Scientist: The target is an outer membrane protein beta-barrel domain-containing protein from Ekhidna: MKKLLLVSLMIFLTSIVYAQDDSGGTSPTSGELLIEITSSPFGRDGNTYSSSSNNTLLNFGQFRARYFLDETLVPRLGIWFSIDDNRDGMTTPDATETISQFMFTPGIEYHFTNEGGFTSYAALDVILSGRSVKRISETDSDISGALPSGDVSSITDPNQSFSFQNRGYFGIGAMGAVGADYHFSSRFYMGAEIGFYFITGKSSDVEIDGALYQEGIKFFESGVKTSNSFRIGFKLLN

The starting minibinder is: MSKREKGKELLVIILLIQIYELLNPDPNKPPPGGYPGPDIRDPNYKKTEEDKEAMEAEAEFKLAFVLKVLAA

In silico complex, binder last:
């Protein structure tokens, strides 16, 4: 089943790439609205390879809208979210664990080339991202801000250390990027982008039955973003 | 070099970097989705065999796209 699905998706994606004719597409001009997604049809959960499956509304990465004010200046807005709702029988029977995540990335592109169906650009985004985590139990404690990594009944034992996983957070950051698009038809394009981001924020407080158990901490993360699984889009307006 | 050729070259370079990373992944990081998220998840994350197979298939597709772009 998985291999057949993978082959079918590869055939479909290859067909999109080979739909080009010799005239190709044209580079975007003033007033055009481009809608794109990043997706990994080869991965378990679309655009992400995580330790748990996503059961969100859509199994994809970031959704992005790009509006060409002119051939050079392009505001953009990216959206990603995921809600994962699991019943965990391994560590804490009779509990429902919910992880909610989002990323909101308003930004702008400066296109330094825009000719012959190819565009190239530098971009700057603001990153707004967060994760909310809670555990609701019929038989023992409710926990918010993280999931337990062991038996909840031992969490208040002064003779044992207890750890958490999937910690919630709220963060603000930015990304600088360079990218390029190839418009292989009048409607469709594919592209690639590489960037460097940083994000700072605070991890969630852990509360047990509404009482503070462990304060969140400040964090800083930076990295290079080089993989967009697939960045495929189309011209919606004009 | 024309602006068209500069755009084509940048696209190829970025795709080749992405192919390299798909074929040489950091074993301790989850693969990023479409946009970076904070990497404060499980510090013990390990990729499954299924994840590795999917990344290889994606790299093959991106290589085909590089060839198409070079021919354009």
């Amino acid at each position: 089943m998985k291999k057949l699905l993978l082959v079918s998706l590869m055939i479909f994606l290859t067909s999109i790439v080979y739909a080009q004719d010799d005239s190709g597409g044209t580079s975007p001009t003033s007033g055009e609205l481009l809608i794109e997604i990043t997706s990994s049809p080869f991965g378990r959960d679309g655009n992400t390879y995580s330790s748990s499956s996503n059961n969100t509304l859509l199994n994809f990465g970031q959704f992005r809208a790009r509006y060409f004010l002119d051939e050079t200046l392009v505001p953009r807005l990216g959206i990603w979210f995921s809600i994962d709702d699991n019943r965990d029988g391994m560590t804490t029977p009779d509990a429902t664990e919910t992880i909610s995540q989002f990323m909101f990335t308003p930004g702008i592109e400066y296109h330094f080339t825009n000719e012959g169906g190819f565009t190239s650009y530098a971009a700057l985004d603001v990153i707004l991202s967060g994760r909310s985590v809670k555990r609701i139990s019929e038989t023992d404690s409710d926990i918010s801000g993280a999931l337990p990594s062991g038996d909840v009944s031992s969490i208040t034992d002064p003779n044992q250390s207890f750890s958490f996983q999937n910690r919630g957070y709220f963060g603000i950051g930015a990304m600088g990027a360079v990218g390029a698009d190839y418009h292989f038809s009048s409607r469709f394009y594919m592209g690639a982008e590489i960037g460097f981001y940083f994000i700072t924020g605070k991890s969630s407080d852990v509360e047990i039955d509404g009482a503070l158990y462990q304060e969140g901490i400040k964090f800083f993360e930076s990295g290079v973003k080089t993989s967009n699984s697939f960045r495929i889009g189309f011209k919606l307006l004009n | 070099m024309s602006k068209r050729e500069k755009g084509k070259e940048l696209l190829v370079i970025i795709l080749l970097i992405q192919i390299y990373e798909l074929l040489n992944p950091d074993p301790n990081k989850p693969p990023p989705g479409g946009y970076p998220g904070p990497d404060i998840r499980d510090p013990n994350y390990k990729k499954t065999e299924e994840d590795k197979e999917a990344m290889e298939a994606e790299a093959e597709f991106k290589l085909a796209f590089v060839l198409k772009v070079l021919a354009a």

Colleague: All structures and binding outcomes here are computed, not measured.

Scientist: Would the binder bind better or worse after L11N+E58S?

Colleague: Far worse, by prediction. The binder's L11, in helix 1, lies against target A180, Y182, G191 and A192, while its E58, in helix 2, hydrogen-bonds to target Y49. Asparagine probably suits that largely nonpolar patch poorly, but the candidate cannot be placed reliably, and either mutation could be responsible.

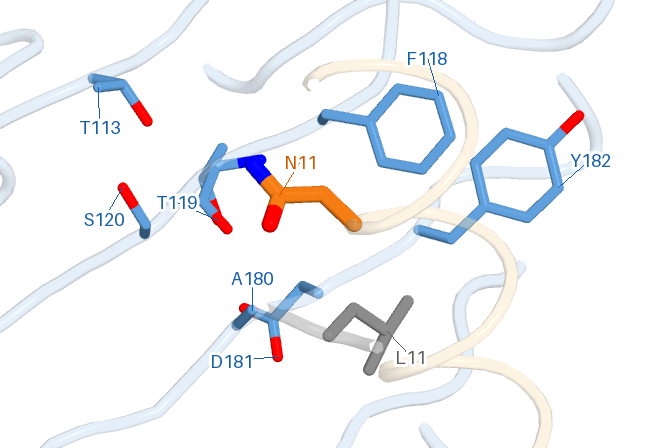
L11N overlaid on the earlier pose near target A180 and Y182, with the old side chain gray, the new orange and target residues blue. Dashes in these pictures mark polar contacts in a single prediction; the text counts only contacts that most of the models share.

Scientist: If K3Q+E21Q+F61I were made, would you call the result a stronger or weaker binder?

Colleague: Neither; predicted binding is comparable, so none is kept. In helix 1, Q3 still meets target T113 and E115, and Q21 retains the hydrogen bond to target T226, suggesting neither charge is essential. In helix 2, the smaller I61 keeps target L13 and gains L9, but loses V17, F42, M190 and F230.

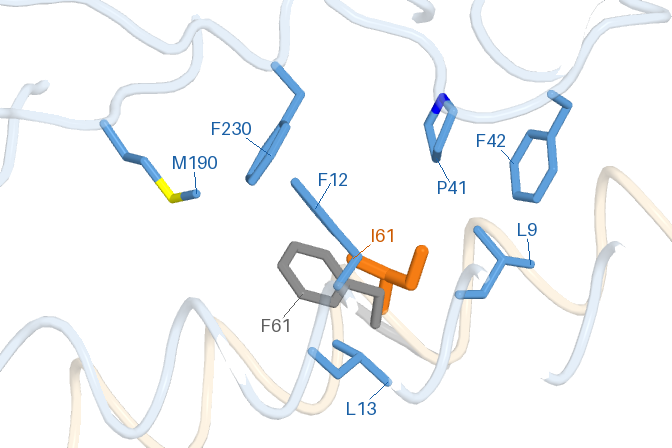
F61I near target L9, L13 and F42.

Scientist: Is P31I+F61W expected to increase affinity?

Colleague: No; a large decrease is expected, with no dependable bound structure. The binder's loop residue P31 originally touches target Y49. Removing proline may loosen the loop, or tryptophan may crowd the hydrophobic site that binder F61 occupies.

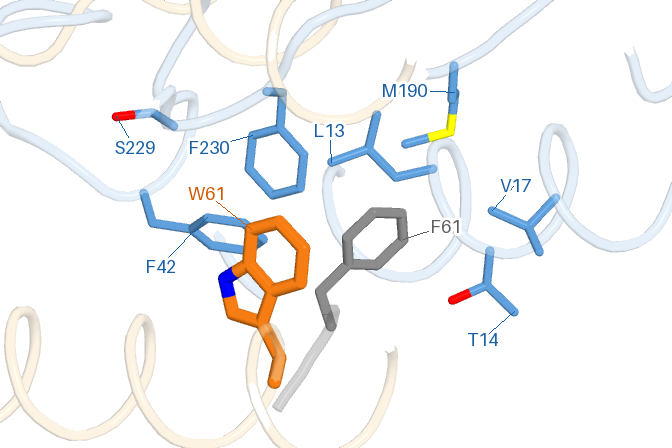
F61W overlaid on the earlier pose among target L13, F42 and F230.

Scientist: Would binding be better or worse after L15I+P36R?

Colleague: Much worse in the prediction, which leaves the placement uncertain. Binder L15 in helix 1 touches target A192, and binder P36 in the loop rests against target M175 and Y197. Arginine brings charge to a mostly nonpolar surface, while isoleucine branches nearer the helix backbone; either might spoil the fit.

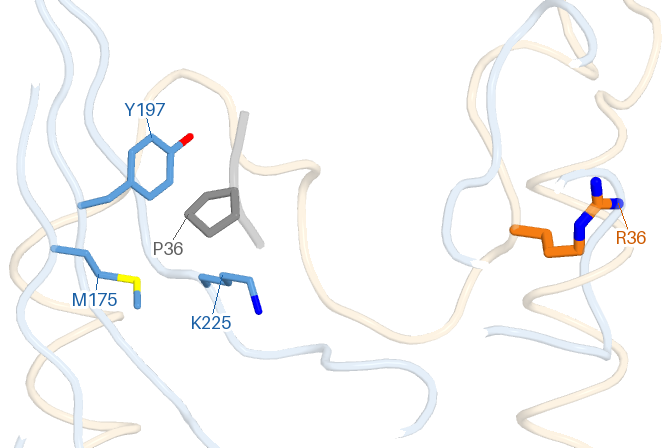
P36R overlaid on the earlier pose near target M175, Y197 and K225.

Scientist: Would G7A+G34F make a stronger or weaker binder?

Colleague: Neither; it is modelled as comparable. Both glycines only graze the target. A7 in helix 1 now meets target T113, and F34 in the loop reaches target N47, G61, Q62, W80 and M103. Losses elsewhere, including binder L10's contact with target F112, may offset these gains.

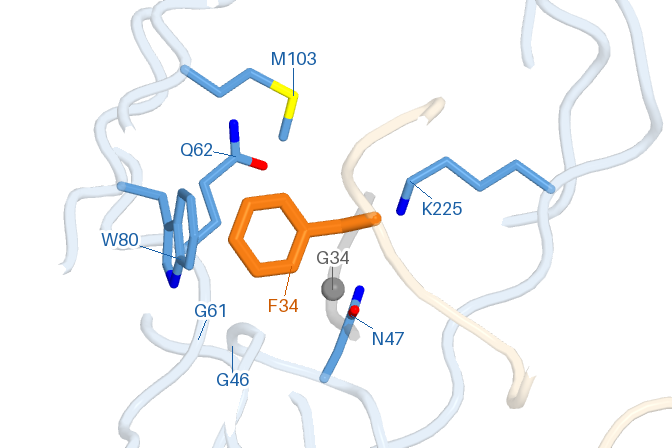
G34F near target Q62, W80 and M103, with the old binder overlaid on the new pose.

Scientist: Is I17Q+E21R+F61W expected to raise affinity?

Colleague: No; a steep drop is expected, so the start remains the running best. In helix 1, the mutations put a polar group where I17 meets target I194 and reverse the charge beside target T226. No trustworthy pose emerges. Both candidates containing W61 fare badly, though neither isolates it.

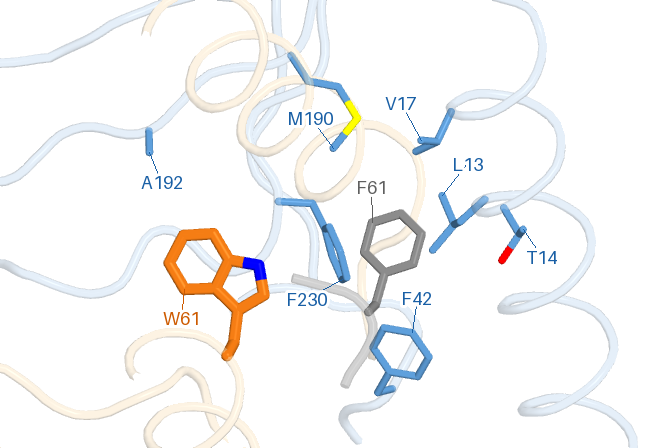
F61W overlaid on the earlier pose near target V17, M190 and F230.

Scientist: Would the binder do better or worse with Y35L+K68I?

Colleague: Better, by prediction, and this becomes the running best. Binder Y35 touches target M103, I127 and M175 and hydrogen-bonds to D125. Leucine keeps M103 but moves to target G61, Q62 and W80, its backbone hydrogen-bonding to K225. In helix 2, I68 keeps target V17 and exchanges Y18 for L13. Both branched hydrocarbons plausibly suit their hydrophobic neighbours.

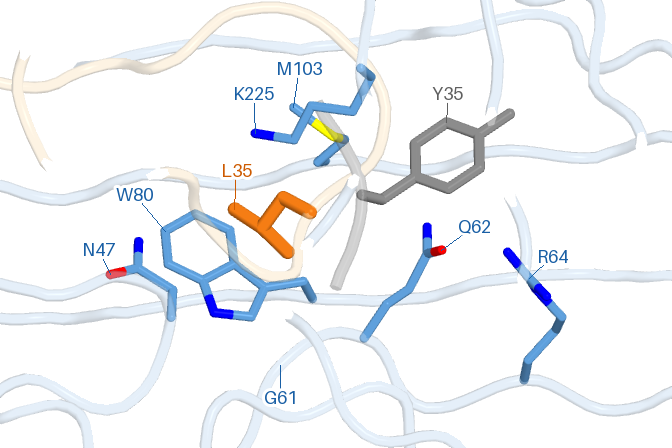
Y35L beside target G61, Q62, W80 and M103.

Scientist: With F61M+F65L added, would you call it stronger or weaker?

Colleague: Neither; predicted affinity is similar, and the phenylalanines stay. In helix 2, M61 gives up target L13 and M190, while L65 covers both and adds F230 but leaves Y182. This surface seems to accept nonaromatic hydrophobic groups too.

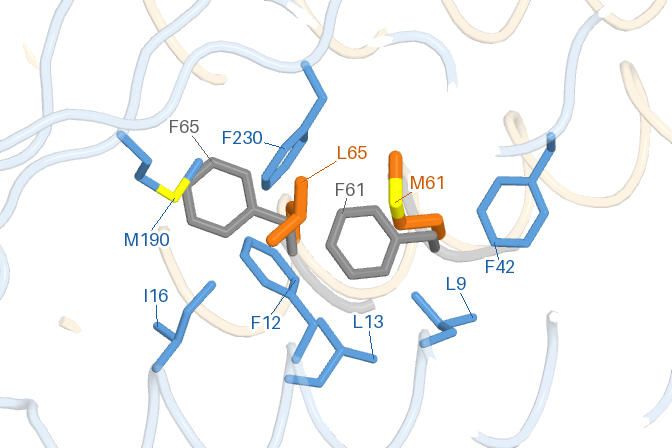
F61M+F65L among target L13, F42, M190 and F230.

Scientist: Should we expect higher affinity from E58I+I68K?

Colleague: No; a large decrease is expected. Binder position 58 moves from target F42 to S229. The restored lysine leaves target L13 and V17 for Y18 and a salt bridge with D22. The pose shifts, and binder I14 loses target V178. The salt bridge apparently cannot compensate, though either mutation could drive the decline.

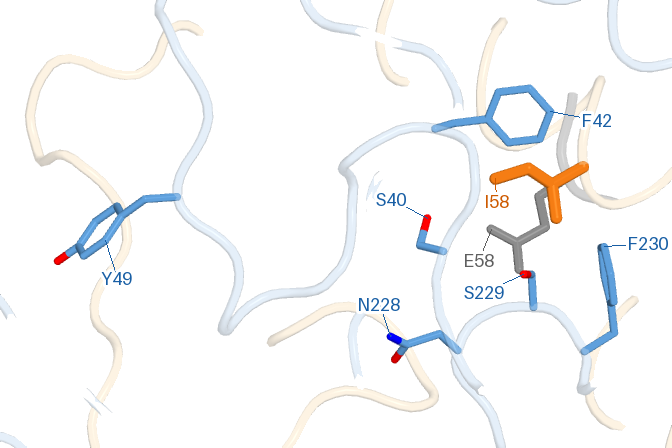
E58I near target F42 and S229.

Scientist: Would it bind better or worse after K6S+P31Y+R41H?

Colleague: Neither; the prediction is similar, so the running best stands. Position 6 in helix 1 and position 31 in the loop only brush the target before and after, perhaps explaining their tolerance. Loop position 41 trades target T48, Y49 and S50 for E221.

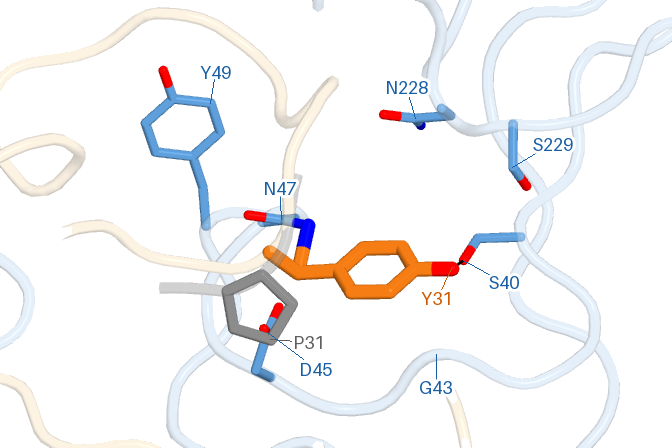
P31Y near target S40 and N228.

Scientist: If G34Y+K47Y+A64E were made, would the binder be stronger or weaker?

Colleague: Stronger, as modelled, and all three carry forward. Where glycine hardly reaches, Y34 lies against target S40, F60 and G61. The binder's loop also gains backbone hydrogen bonds to target R44 and K225. Loop position 47 has no lasting contact either way, and E64 in helix 2 loses alanine's contact with target M10. Tyrosine's broad ring at 34 is a plausible contributor, but is never tested alone.

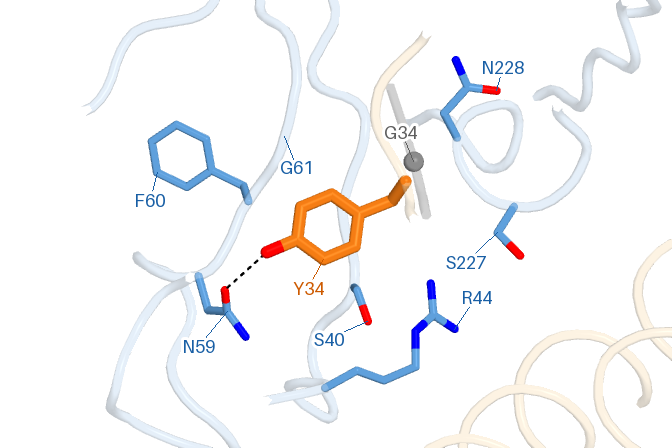
G34Y beside target S40, F60 and G61.

Scientist: Is M55N+A57K+E58T expected to increase affinity?

Colleague: No; little change is expected, and the candidate is set aside. Helix 2 loses M55's contact and E58's salt bridge with target R44. In a shifted pose, T58 meets target N228 and F230, while K57 touches target F42 as alanine does. The salt bridge thus appears replaceable.

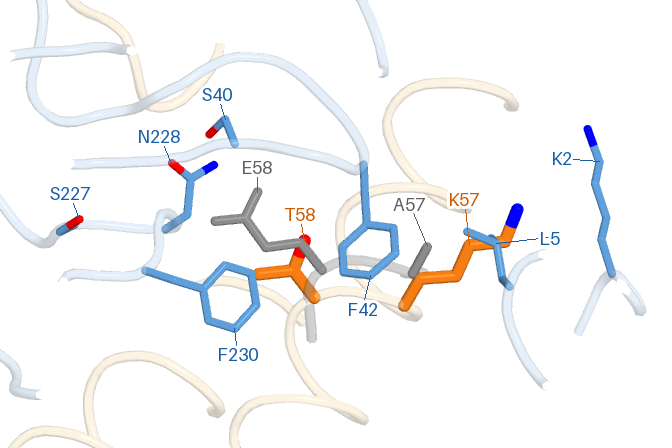
A57K+E58T near target F42, N228 and F230.

Scientist: Would binding be better or worse after Q18S+L35V+A72V?

Colleague: Worse, the prediction says. In helix 1, Q18 hydrogen-bonds to the backbone of target E193 and T226; serine, probably too short, makes no lasting contact. V35 keeps target W80 but loses G61, Q62 and the bond to K225. Terminal V72 retains target F118 and Y182. The pose also shifts, further obscuring which mutation matters.

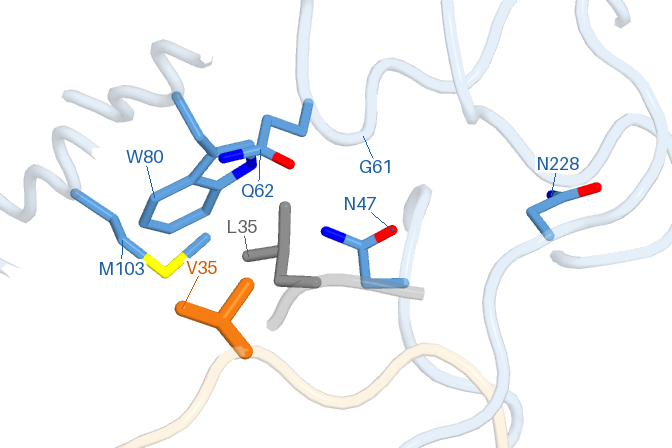
L35V near target Q62, W80 and M103.

Scientist: Would K8M+P36L+F65L give a stronger or weaker binder?

Colleague: Weaker, by prediction. M8 in helix 1 keeps target F118, but L36 moves from target Q62 and M175 to M103 and Y197, and L65 trades target Y182 for F230. The binder shifts, losing backbone hydrogen bonds to target E115 and R44. Since L65 is tolerated in an earlier candidate, losing proline's rigidity is a reasonable, unproven suspect.

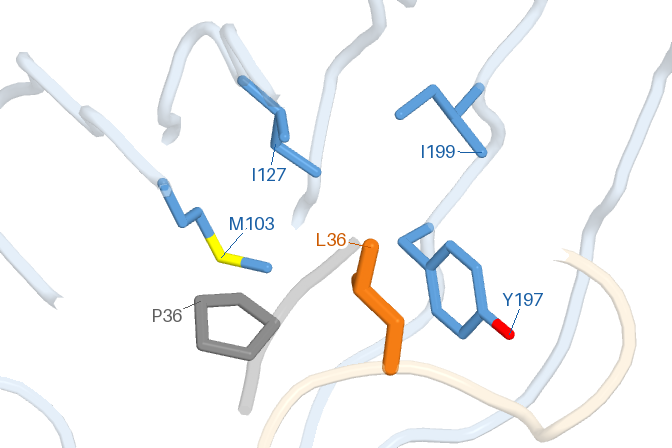
P36L near target M103 and Y197, with the old binder overlaid on the new pose.

Scientist: Is L10I+A57K expected to increase affinity?

Colleague: Yes, an increase is expected, and both are kept. In helix 1, I10 retains target F112 and exchanges V178 and A180 for S120. K57 still meets target F42, plausibly through its hydrocarbon stem. Elsewhere, binder L11, I40 and E64 gain target F118, M103 and L13, respectively, but some hydrogen bonds disappear. The contacts do not clearly explain the improvement.

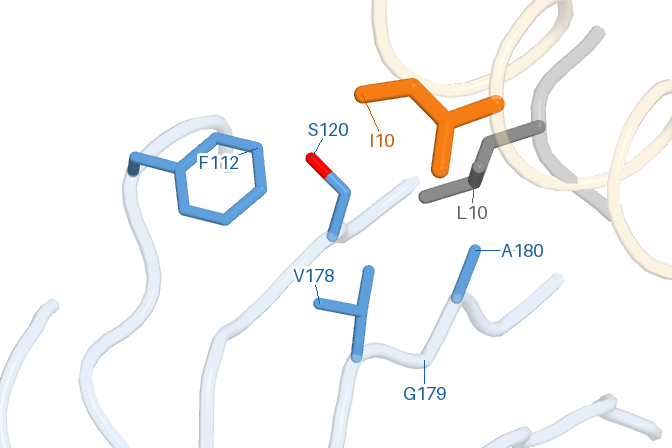
L10I near target F112, S120 and A180.

Scientist: Which design is best overall?

Colleague: That candidate, predicted to bind far better than the start, with a confidently modelled interface. It carries L10I+G34Y+Y35L+K47Y+A57K+A64E+K68I: MSKREKGKEILVIILLIQIYELLNPDPNKPPPGYLPGPDIRDPNYKYTEEDKEAMEKEAEFKLEFVLIVLAA

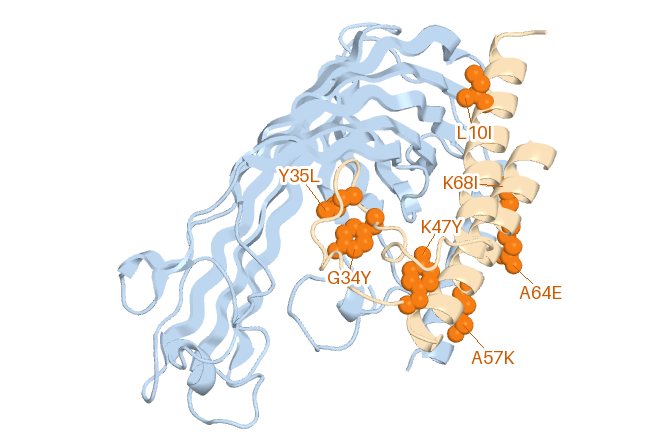
The final complex, with the target pale blue, the binder pale orange and side chains differing from the start as orange spheres.

Scientist: What does this target want from a binder?

Colleague: The predictions favor hydrophobic contact from both helices and the loop, although every lesson comes from combined mutations. In helix 1, aliphatic I10, L11 and I14 cover the target's strands around F112, A180 and A192, while Q18 supplies a polar side chain long enough to reach the target backbone. In the loop, they favor aromatic Y34 by target F60, L35 by target W80, and proline at 36. In helix 2, nonpolar F61, F65 and I68 cover target L13, V17, F42 and M190.

They disfavor combinations that put polar or charged groups at binder positions 11, 17 or 68, shorten 18 and 35, replace P36, or enlarge 61 to tryptophan.